Designing a minibinder against a Mor transcription activator domain-containing protein

How does a small protein cover greasy side chains when charged groups, amides and exposed backbone lie among them, all needing partners once water is displaced? That is the problem posed by our target, a Mor transcription activator domain-containing protein from Gammaproteobacteria. All the structures and binding effects we discuss are predictions, and none comes from measurement.

Here is the target: MAYRPHIIDAQEILSDEEIICLMPKSFVFVAQLIGIEAALQLIKAYGGTTIFIPSQHGMNINHDITQNISLKNLKLLAAQLGNTTIEVPTGISITVAMRNRMIRNQASKESKAKLARKFDVTVRTIRSVVNGEEKLKMNEDRNLDLFENGGF

And here is the 86-residue starting binder: MLEELLEKIREIFEKGESPSSIKLEDEELIDKFIKVLEKNGAKVEDELEGKLAFFPVNVKYKDKTYLMSTLKKKIDDKVSATILIN

Structure prediction before any mutation:
């Protein structure tokens, strides 16, 4: 019986900065526009697929997307991304990071073999996570010191 | 121009007016701004049907880091951009 974290609980386990770093750049804009909680609901509902954002003037409460986010948030999306299709990430990088955080939190209380069975991973993976070898890849291409060079 | 845009962004950070957005419709200004982002390491990840480009960056200002994302889009051969600051 393997434990698997749910994407909608990401903000309880990870910081907002960590969650953003684990999103593709196009979906970072979405999360910034409607908020992380609503972006996670989209990942839950549509992860790994595409969604069409209606025009701002053509939408109504019966639109399929409003079953998963508020009409207010759909209007925010439509204002910037109306009449486009967006790709919704699977969220696997986020759930792996959540799992890894939970493993690190339990490492002082349980053996590596027990953790491997609990999370359905190898002991090598547990060792790698505990030793801090699992790092966020997104930091290396987004961290700009724009004002350090005297502004833009 | 570009200096006025950069000053507007600085004022948003200074006043703590988050979330904020800036809409740009001058193609020359948009291209100059994006060159600044690219010079500082921003990269286009997605160009979707409809010619969308996304430029997220983390900007340091007075010991804080802000997420600033720029969407450049082309609609009916007109170029526009939106800058979001959190």
């Amino acid at each position: 019986m393997a434990y698997r974290p749910h994407i909608i609980d990401a903000q309880e386990i990870l910081s907002d900065e960590e969650i953003i770093c684990l999103m593709p750049k196009s979906f970072v804009f979405v999360a910034q526009l409607i908020g992380i909680e609503a972006a996670l609901q989209l990942i839950k509902a549509y992860g790994g697929t595409t969604i069409f954002i209606p025009s701002q003037h053509g939408m109504n409460i019966n639109h399929d997307i409003t079953q998963n986010i508020s009409l207010k948030n759909l209007k925010l999306l439509a204002a910037q991304l109306g009449n486009t299709t967006i790709e919704v990430p699977t969220g696997i990088s986020i759930t792996v990071a959540m799992r890894n955080r939970m493993i690190r939190n339990q490492a002082s209380k349980e053996s590596k073999a027990k953790l491997a069975r609990k999370f359905d991973v190898t002991v090598r993976t547990i060792r790698s996570v505990v030793n801090g070898e699992e790092k966020l890849k997104m930091n290396e291409d987004r961290n700009l010191d724009l004002f350090e060079n005297g502004g833009f | 121009m570009l200096e006025e845009l950069l000053e507007k962004i600085r004022e948003i950070f200074e006043k703590g007016e988050s979330p904020s957005s800036i809409k740009l419709e001058d193609e020359e200004l948009i291209d100059k701004f994006i060159k600044v982002l690219e010079k500082n390491g921003a990269k286009v990840e997605d160009e979707l049907e409809g010619k969308l480009a996304f430029f997220p960056v983390n900007v340091k200002y007075k010991d804080k880091t802000y997420l600033m994302s720029t969407l450049k889009k082309k609609i009916d051969d007109k170029v526009s951009a939106t800058i979001l600051i959190n």

Each candidate is made from the baseline, the best design so far, and compared with it.

We begin with V36F, P56A and V57A, and computed binding goes up. Binder Val36 only grazes target Leu146, whereas the larger Phe36 rests against it from the second helix. On the third strand, Ala56 keeps target Lys25 and Val28 but gives up Arg142, and Ala57 still meets target Leu144. Better coverage of the leucine may help, though we cannot separate the replacements. All three enter the baseline.

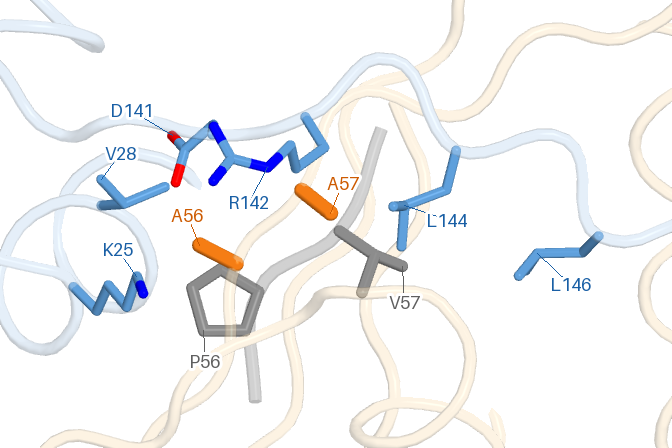
P56A and V57A near target Lys25, Val28, Arg142 and Leu144, with old side chains gray, new ones orange and target residues blue. Each close-up shows one of several predicted models, with close polar atoms joined by dashes; some don't hold up in repeat predictions, and the text doesn't count them.

Next come E7Q, L48I and K60R, which the calculation disfavors. Binder position 7 loses a glancing contact with target Phe152, while Ile48 touches target Thr85 as well as Thr84. Binder Arg60 preserves the backbone hydrogen bond to target Leu144. Elsewhere, binder Asn86 stops packing against target Gln32, but these small shifts offer no clear explanation.

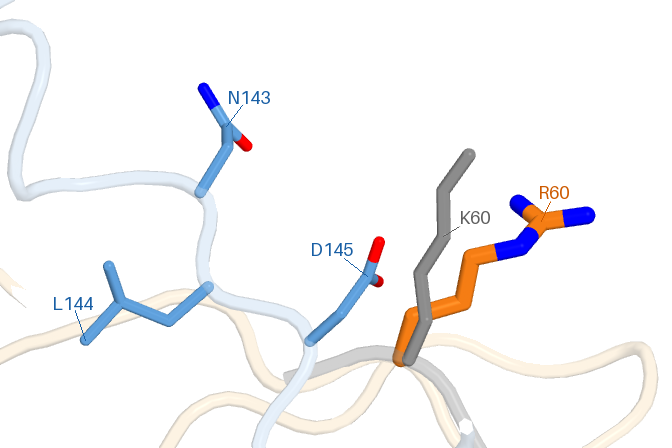
K60R beside target Asn143, Leu144 and Asp145.

The pair F13M and L48N is favored by the calculation. Binder Met13 covers target Phe147, as phenylalanine does. In a binder loop, Asn48 trades leucine's contact with target Thr84 for a hydrogen bond to the Thr85 backbone, and an amide plausibly suits that strand better. Binder Glu45 also gains a salt bridge to target Arg142, and binder Leu37 reaches target Leu146. We carry both replacements forward.

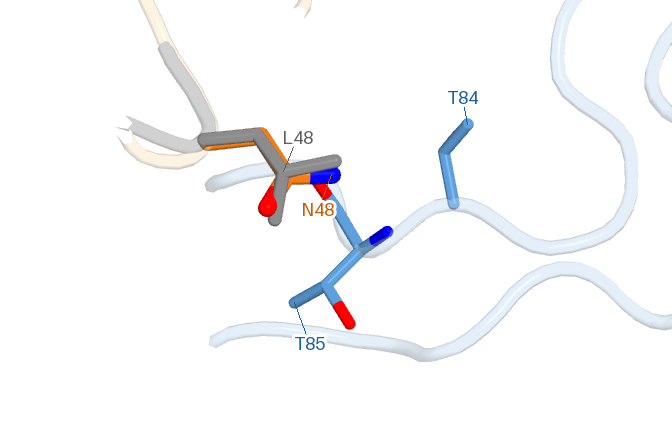
L48N beside target Thr84 and Thr85.

With E47D and A57P, computed binding goes down. Binder Glu47 hydrogen-bonds to target Ser26 and the Glu87 backbone; the shorter aspartate keeps only the latter bond, while staying near Glu87's negative charge. Binder Pro57 holds target Leu144 but loses the contact that alanine now makes with Arg142. Either loss could matter.

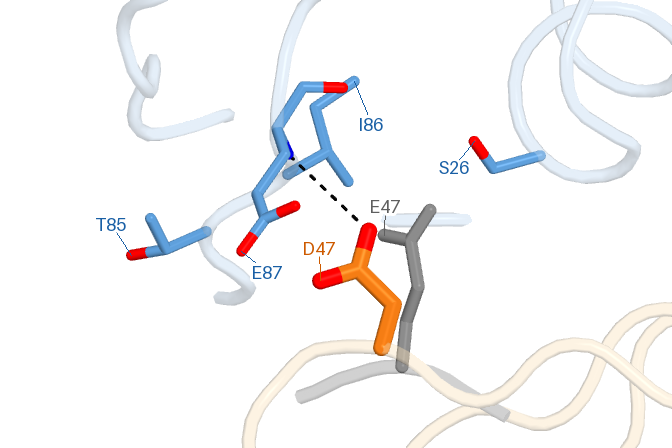
E47D with target Ser26 and Glu87.

Now take F55Y, L71N and K73R, a strongly disfavored candidate. Binder Leu71, on the fourth strand, lies against target Phe29, Gln80 and Leu81, and asparagine gives up all of them. The binder docks differently, with Tyr55 making no lasting contact and Arg73 leaving target Gln80 for Phe147 and Glu148. Putting an amide over a largely nonpolar patch is a likely cause.

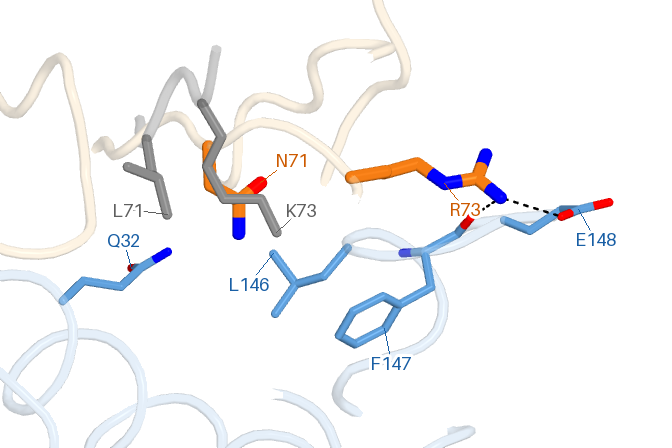
K73R and L71N with target Gln32, Phe147 and Glu148, the old binder laid onto the new pose.

For I9V, L84V and N86V, computed binding falls. Binder Val9 still touches target Phe147. On the fifth strand, however, Val84 keeps target Phe29 and Gln32 without reaching Leu33, and Val86 cannot supply asparagine's hydrogen bond to Gln32. Valine seems too short at one position and too nonpolar at the other.

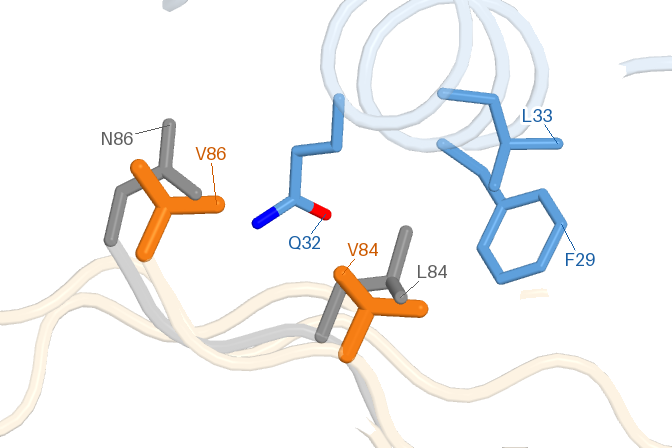
L84V and N86V facing target Phe29, Gln32 and Leu33.

The replacements K43D, L84F and N86K are disfavored too. Binder Phe84 meets the same target residues as leucine, but Lys86 loses the hydrogen bond to target Gln32. Binder Asp43 loses both a backbone hydrogen bond to target Lys25 and contact with Asp141, perhaps because the two aspartates repel.

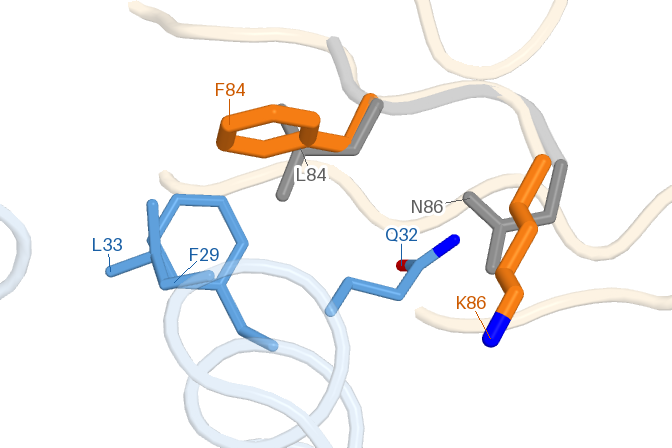
L84F and N86K facing target Phe29, Gln32 and Leu33.

What about L67R and T82F? Computed binding drops sharply. Binder Leu67 nestles against target Ile20 and Val28, nonpolar neighbors that the charged arginine abandons. Binder Phe82 still touches target Phe29 and Gln80, but lacks the hydroxyl with which threonine bonds to Gln80. We probably pay for both lost packing and a lost hydrogen bond.

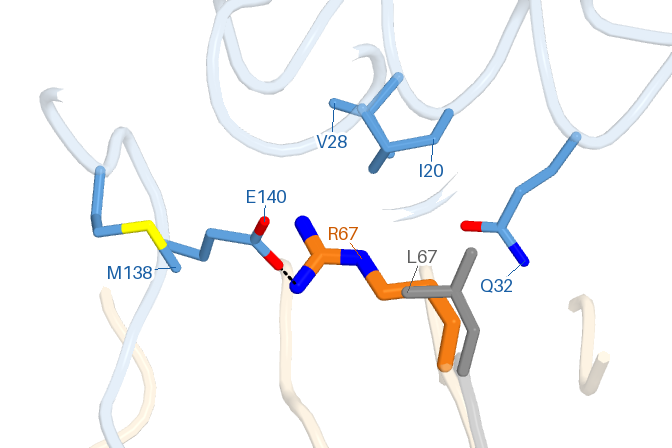
L67R with target Ile20, Val28 and Gln32.

Combining F36M, L67M and S69H also sends computed binding far down. Binder Met36 stays on target Leu146. Binder Met67 retains target Ile20 but loses Val28 and Gln32, including a backbone hydrogen bond to the latter. Binder His69 bonds to target Gln32 as serine does, yet leans on Val28 instead of Phe29. Its ring may crowd its neighbor on the strand.

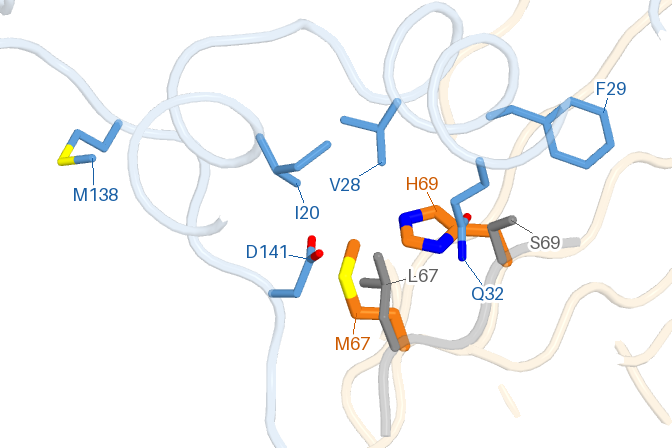
L67M and S69H among target Ile20, Val28, Phe29 and Gln32.

F55Y returns alongside L71I, and the calculation disfavors the pair. Either ring at binder position 55 merely brushes target Lys25. Binder Ile71 keeps target Phe29 but lets go of Gln80 and Leu81. Since isoleucine is about as greasy as leucine but branches nearer the backbone, this suggests that shape matters here.

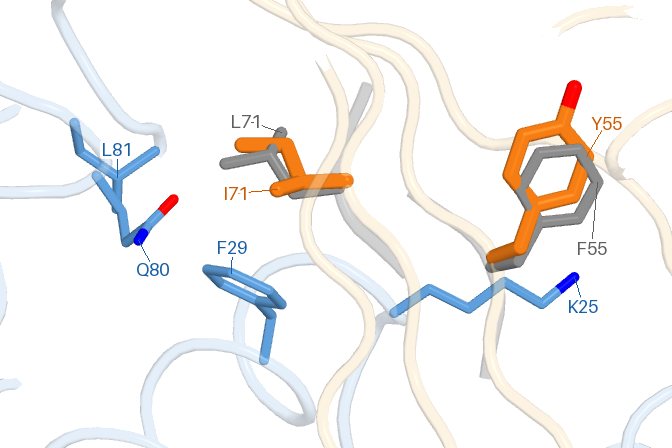
L71I and F55Y with target Lys25, Phe29, Gln80 and Leu81.

Our next candidate, I9Y, A57K and I75L, is heavily disfavored. It has no reliable predicted placement, so new contacts cannot explain the result. In the baseline, binder Ile9 meets target Phe147, Ile75 skims target Thr84, and Ala57 sits against target Arg142 and Leu144. A long, positive lysine beside that arginine could be awkward.

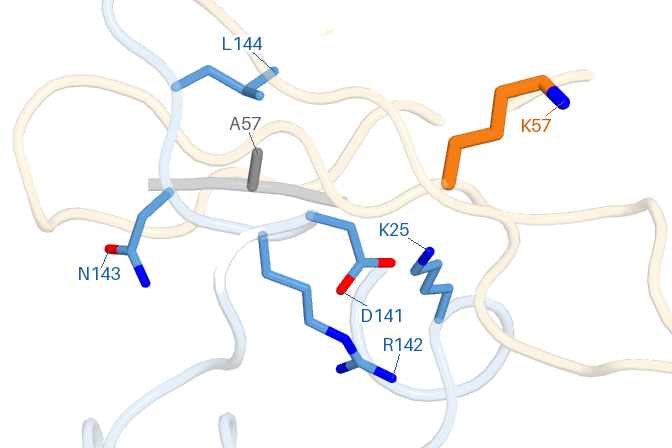
A57K near target Arg142 and Leu144, the variant laid onto the baseline pose.

With F54N, F55V and Y61M, computed binding falls steeply. Binder Val55 remains peripheral, and Met61 takes over tyrosine's contact with target Phe147. Binder Asn54 stays by target Lys25 and Ser26 but loses Phe29. Removing that meeting of aromatic rings is the most evident suspect.

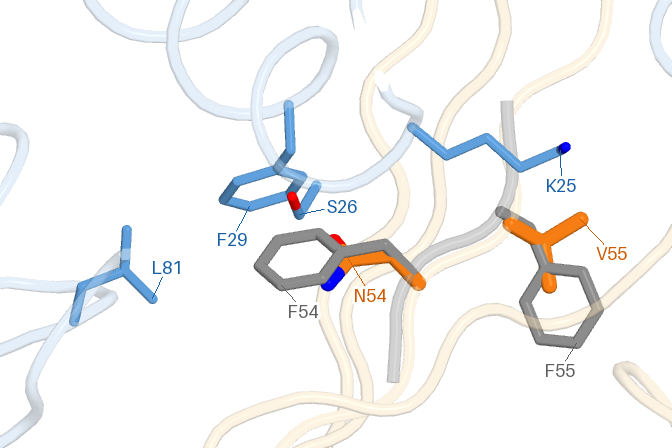
F54N and F55V near target Lys25, Ser26 and Phe29.

Then we have L52G and L71Q, which the calculation disfavors by a wide margin. The binder cannot be placed with confidence, so we reason from the baseline, where both leucines touch target Leu81. Glycine removes one side chain and glutamine makes the other polar, presumably stripping that patch of its nonpolar cover.

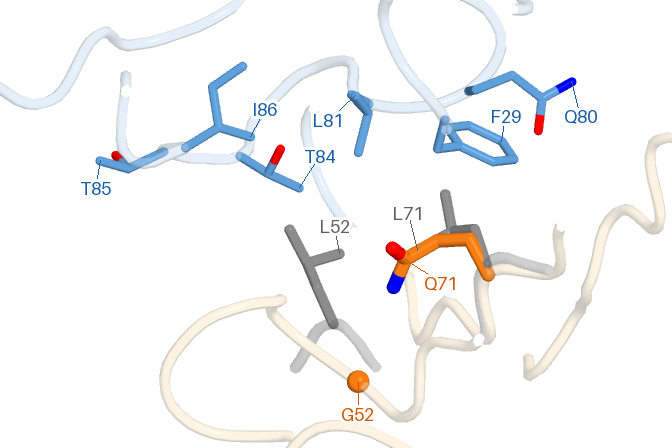
L71Q and L52G near target Phe29, Leu81 and Thr84, the variant laid onto the baseline pose.

Together, L84R, I85V and N86Q lower computed binding. Binder Arg84 preserves leucine's packing partners and even bonds to the backbone of target Gln32. Meanwhile, binder Val85 loses a faint contact with that glutamine, and Gln86 loses asparagine's hydrogen bond to it. The new bond may not repay that loss and the cost of partly burying a charge.

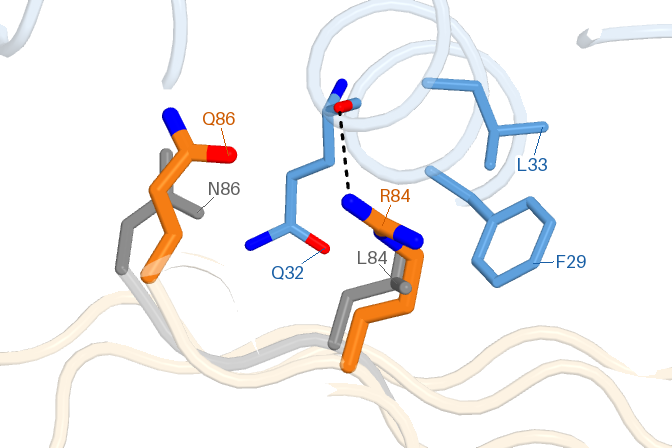
L84R and N86Q beside target Phe29, Gln32 and Leu33.

A42V with M68Q is disfavored as well. Binder Val42 touches target Leu144 just as alanine does, and Gln68 loses only a marginal contact with target Leu146. These local changes explain little, although the binder's salt bridge to target Arg142 and hydrogen bond to Thr85 also disappear.

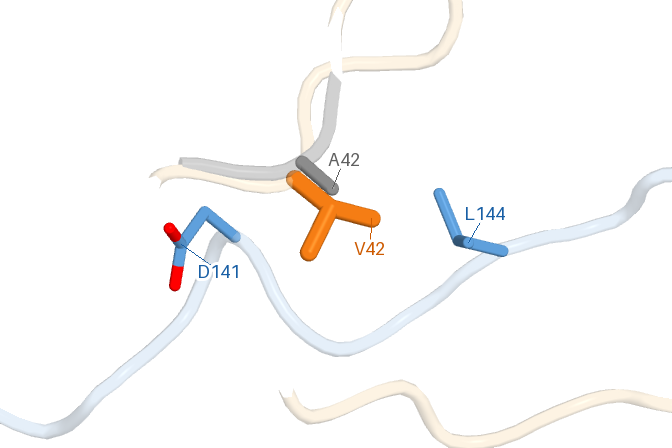
A42V beside target Asp141 and Leu144.

Consider E47Y, F54E and L67I: computed binding goes down a long way. The binder shifts, and neither Tyr47 nor Glu54 holds a stable contact, sacrificing their predecessors' bonds to target Ser26 and Glu87 and packing against Phe29. Binder Ile67 leaves target Ile20, Val28 and Gln32 for Gln80. A carboxylate replacing an aromatic ring could well unsettle the fit.

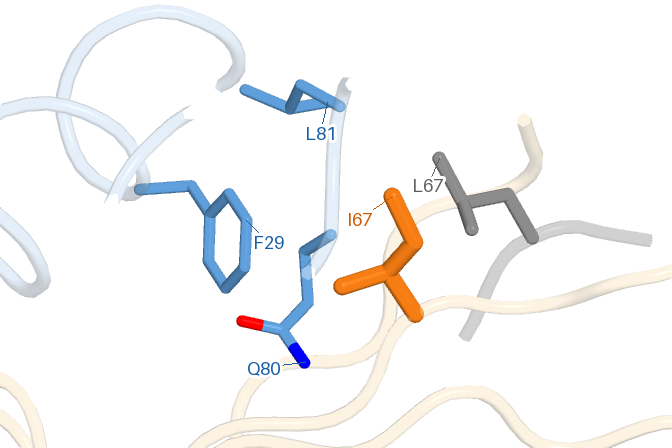
L67I with target Phe29, Gln80 and Leu81, the old binder laid onto the new pose.

N48D and L84I leave computed binding essentially unchanged. Binder Asp48 keeps the hydrogen bond to the target Thr85 backbone, and binder Ile84 still spans target Phe29, Gln32 and Leu33. Both appear to do their predecessors' jobs, and the baseline stays as it is.

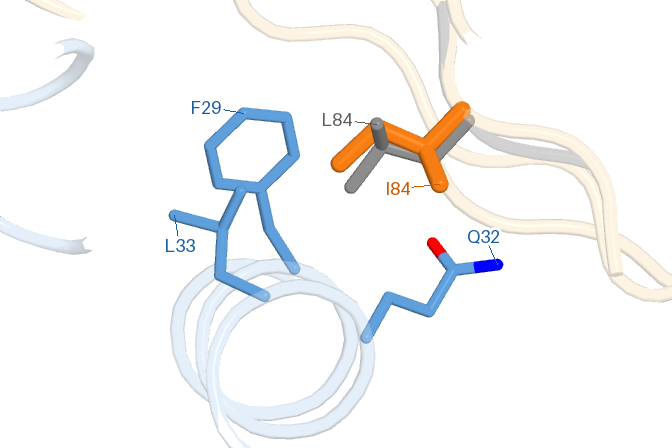
L84I facing target Phe29, Gln32 and Leu33.

With A56M and K60R, the candidate is disfavored. Binder Met56 has the same partners as alanine, target Lys25 and Val28, so its bulk finds nothing new. Binder Arg60 touches target Asn143 and loses the backbone bond to Leu144. Because that bond survives K60R in the earlier candidate, methionine may be nudging the strand aside.

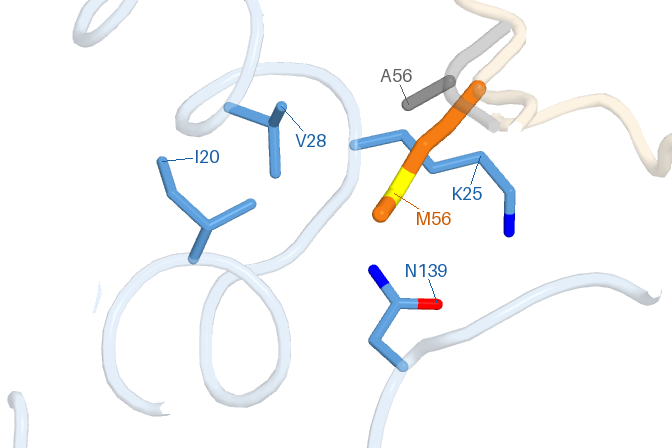
A56M among target Ile20, Lys25, Val28 and Asn139.

The best design overall is therefore the third candidate, carrying F13M, V36F, L48N, P56A and V57A. Its computed binding is far above that of the starting binder, and its interface is predicted with confidence.

Here is its sequence: MLEELLEKIREIMEKGESPSSIKLEDEELIDKFIKFLEKNGAKVEDENEGKLAFFAANVKYKDKTYLMSTLKKKIDDKVSATILIN

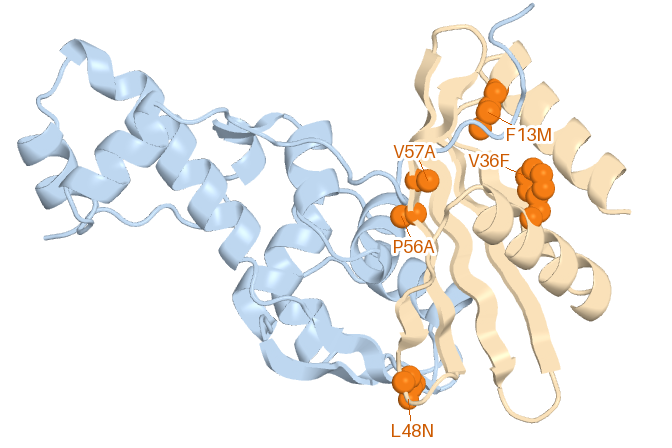
The whole final complex, with the target pale blue, the binder pale orange and side chains that differ from the start as orange spheres.

So what does this target want? Bearing in mind that the replacements come in groups, the predictions favor a nonpolar face on the binder's sheet: Leu52, Phe54 and Leu71 over the target's Phe29 and Leu81 patch, Leu67 against target Ile20 and Val28, and leucine or isoleucine at binder position 84, reaching target Leu33. They also favor binder Phe36 and Met13 against target Leu146 and Phe147, together with small alanines at binder positions 56 and 57, beside the stretch that pairs with the target's backbone.

Around that face, the predictions favor polar groups of suitable reach: binder Glu47 for target Ser26, asparagine or aspartate at 48 for the target Thr85 backbone, binder Thr82 for target Gln80, and binder Ser69 and Asn86 for target Gln32. They argue against added bulk at binder positions 56 and 57, against giving up those hydrogen bonds, and above all against polar or charged side chains at binder positions 54, 67 and 71.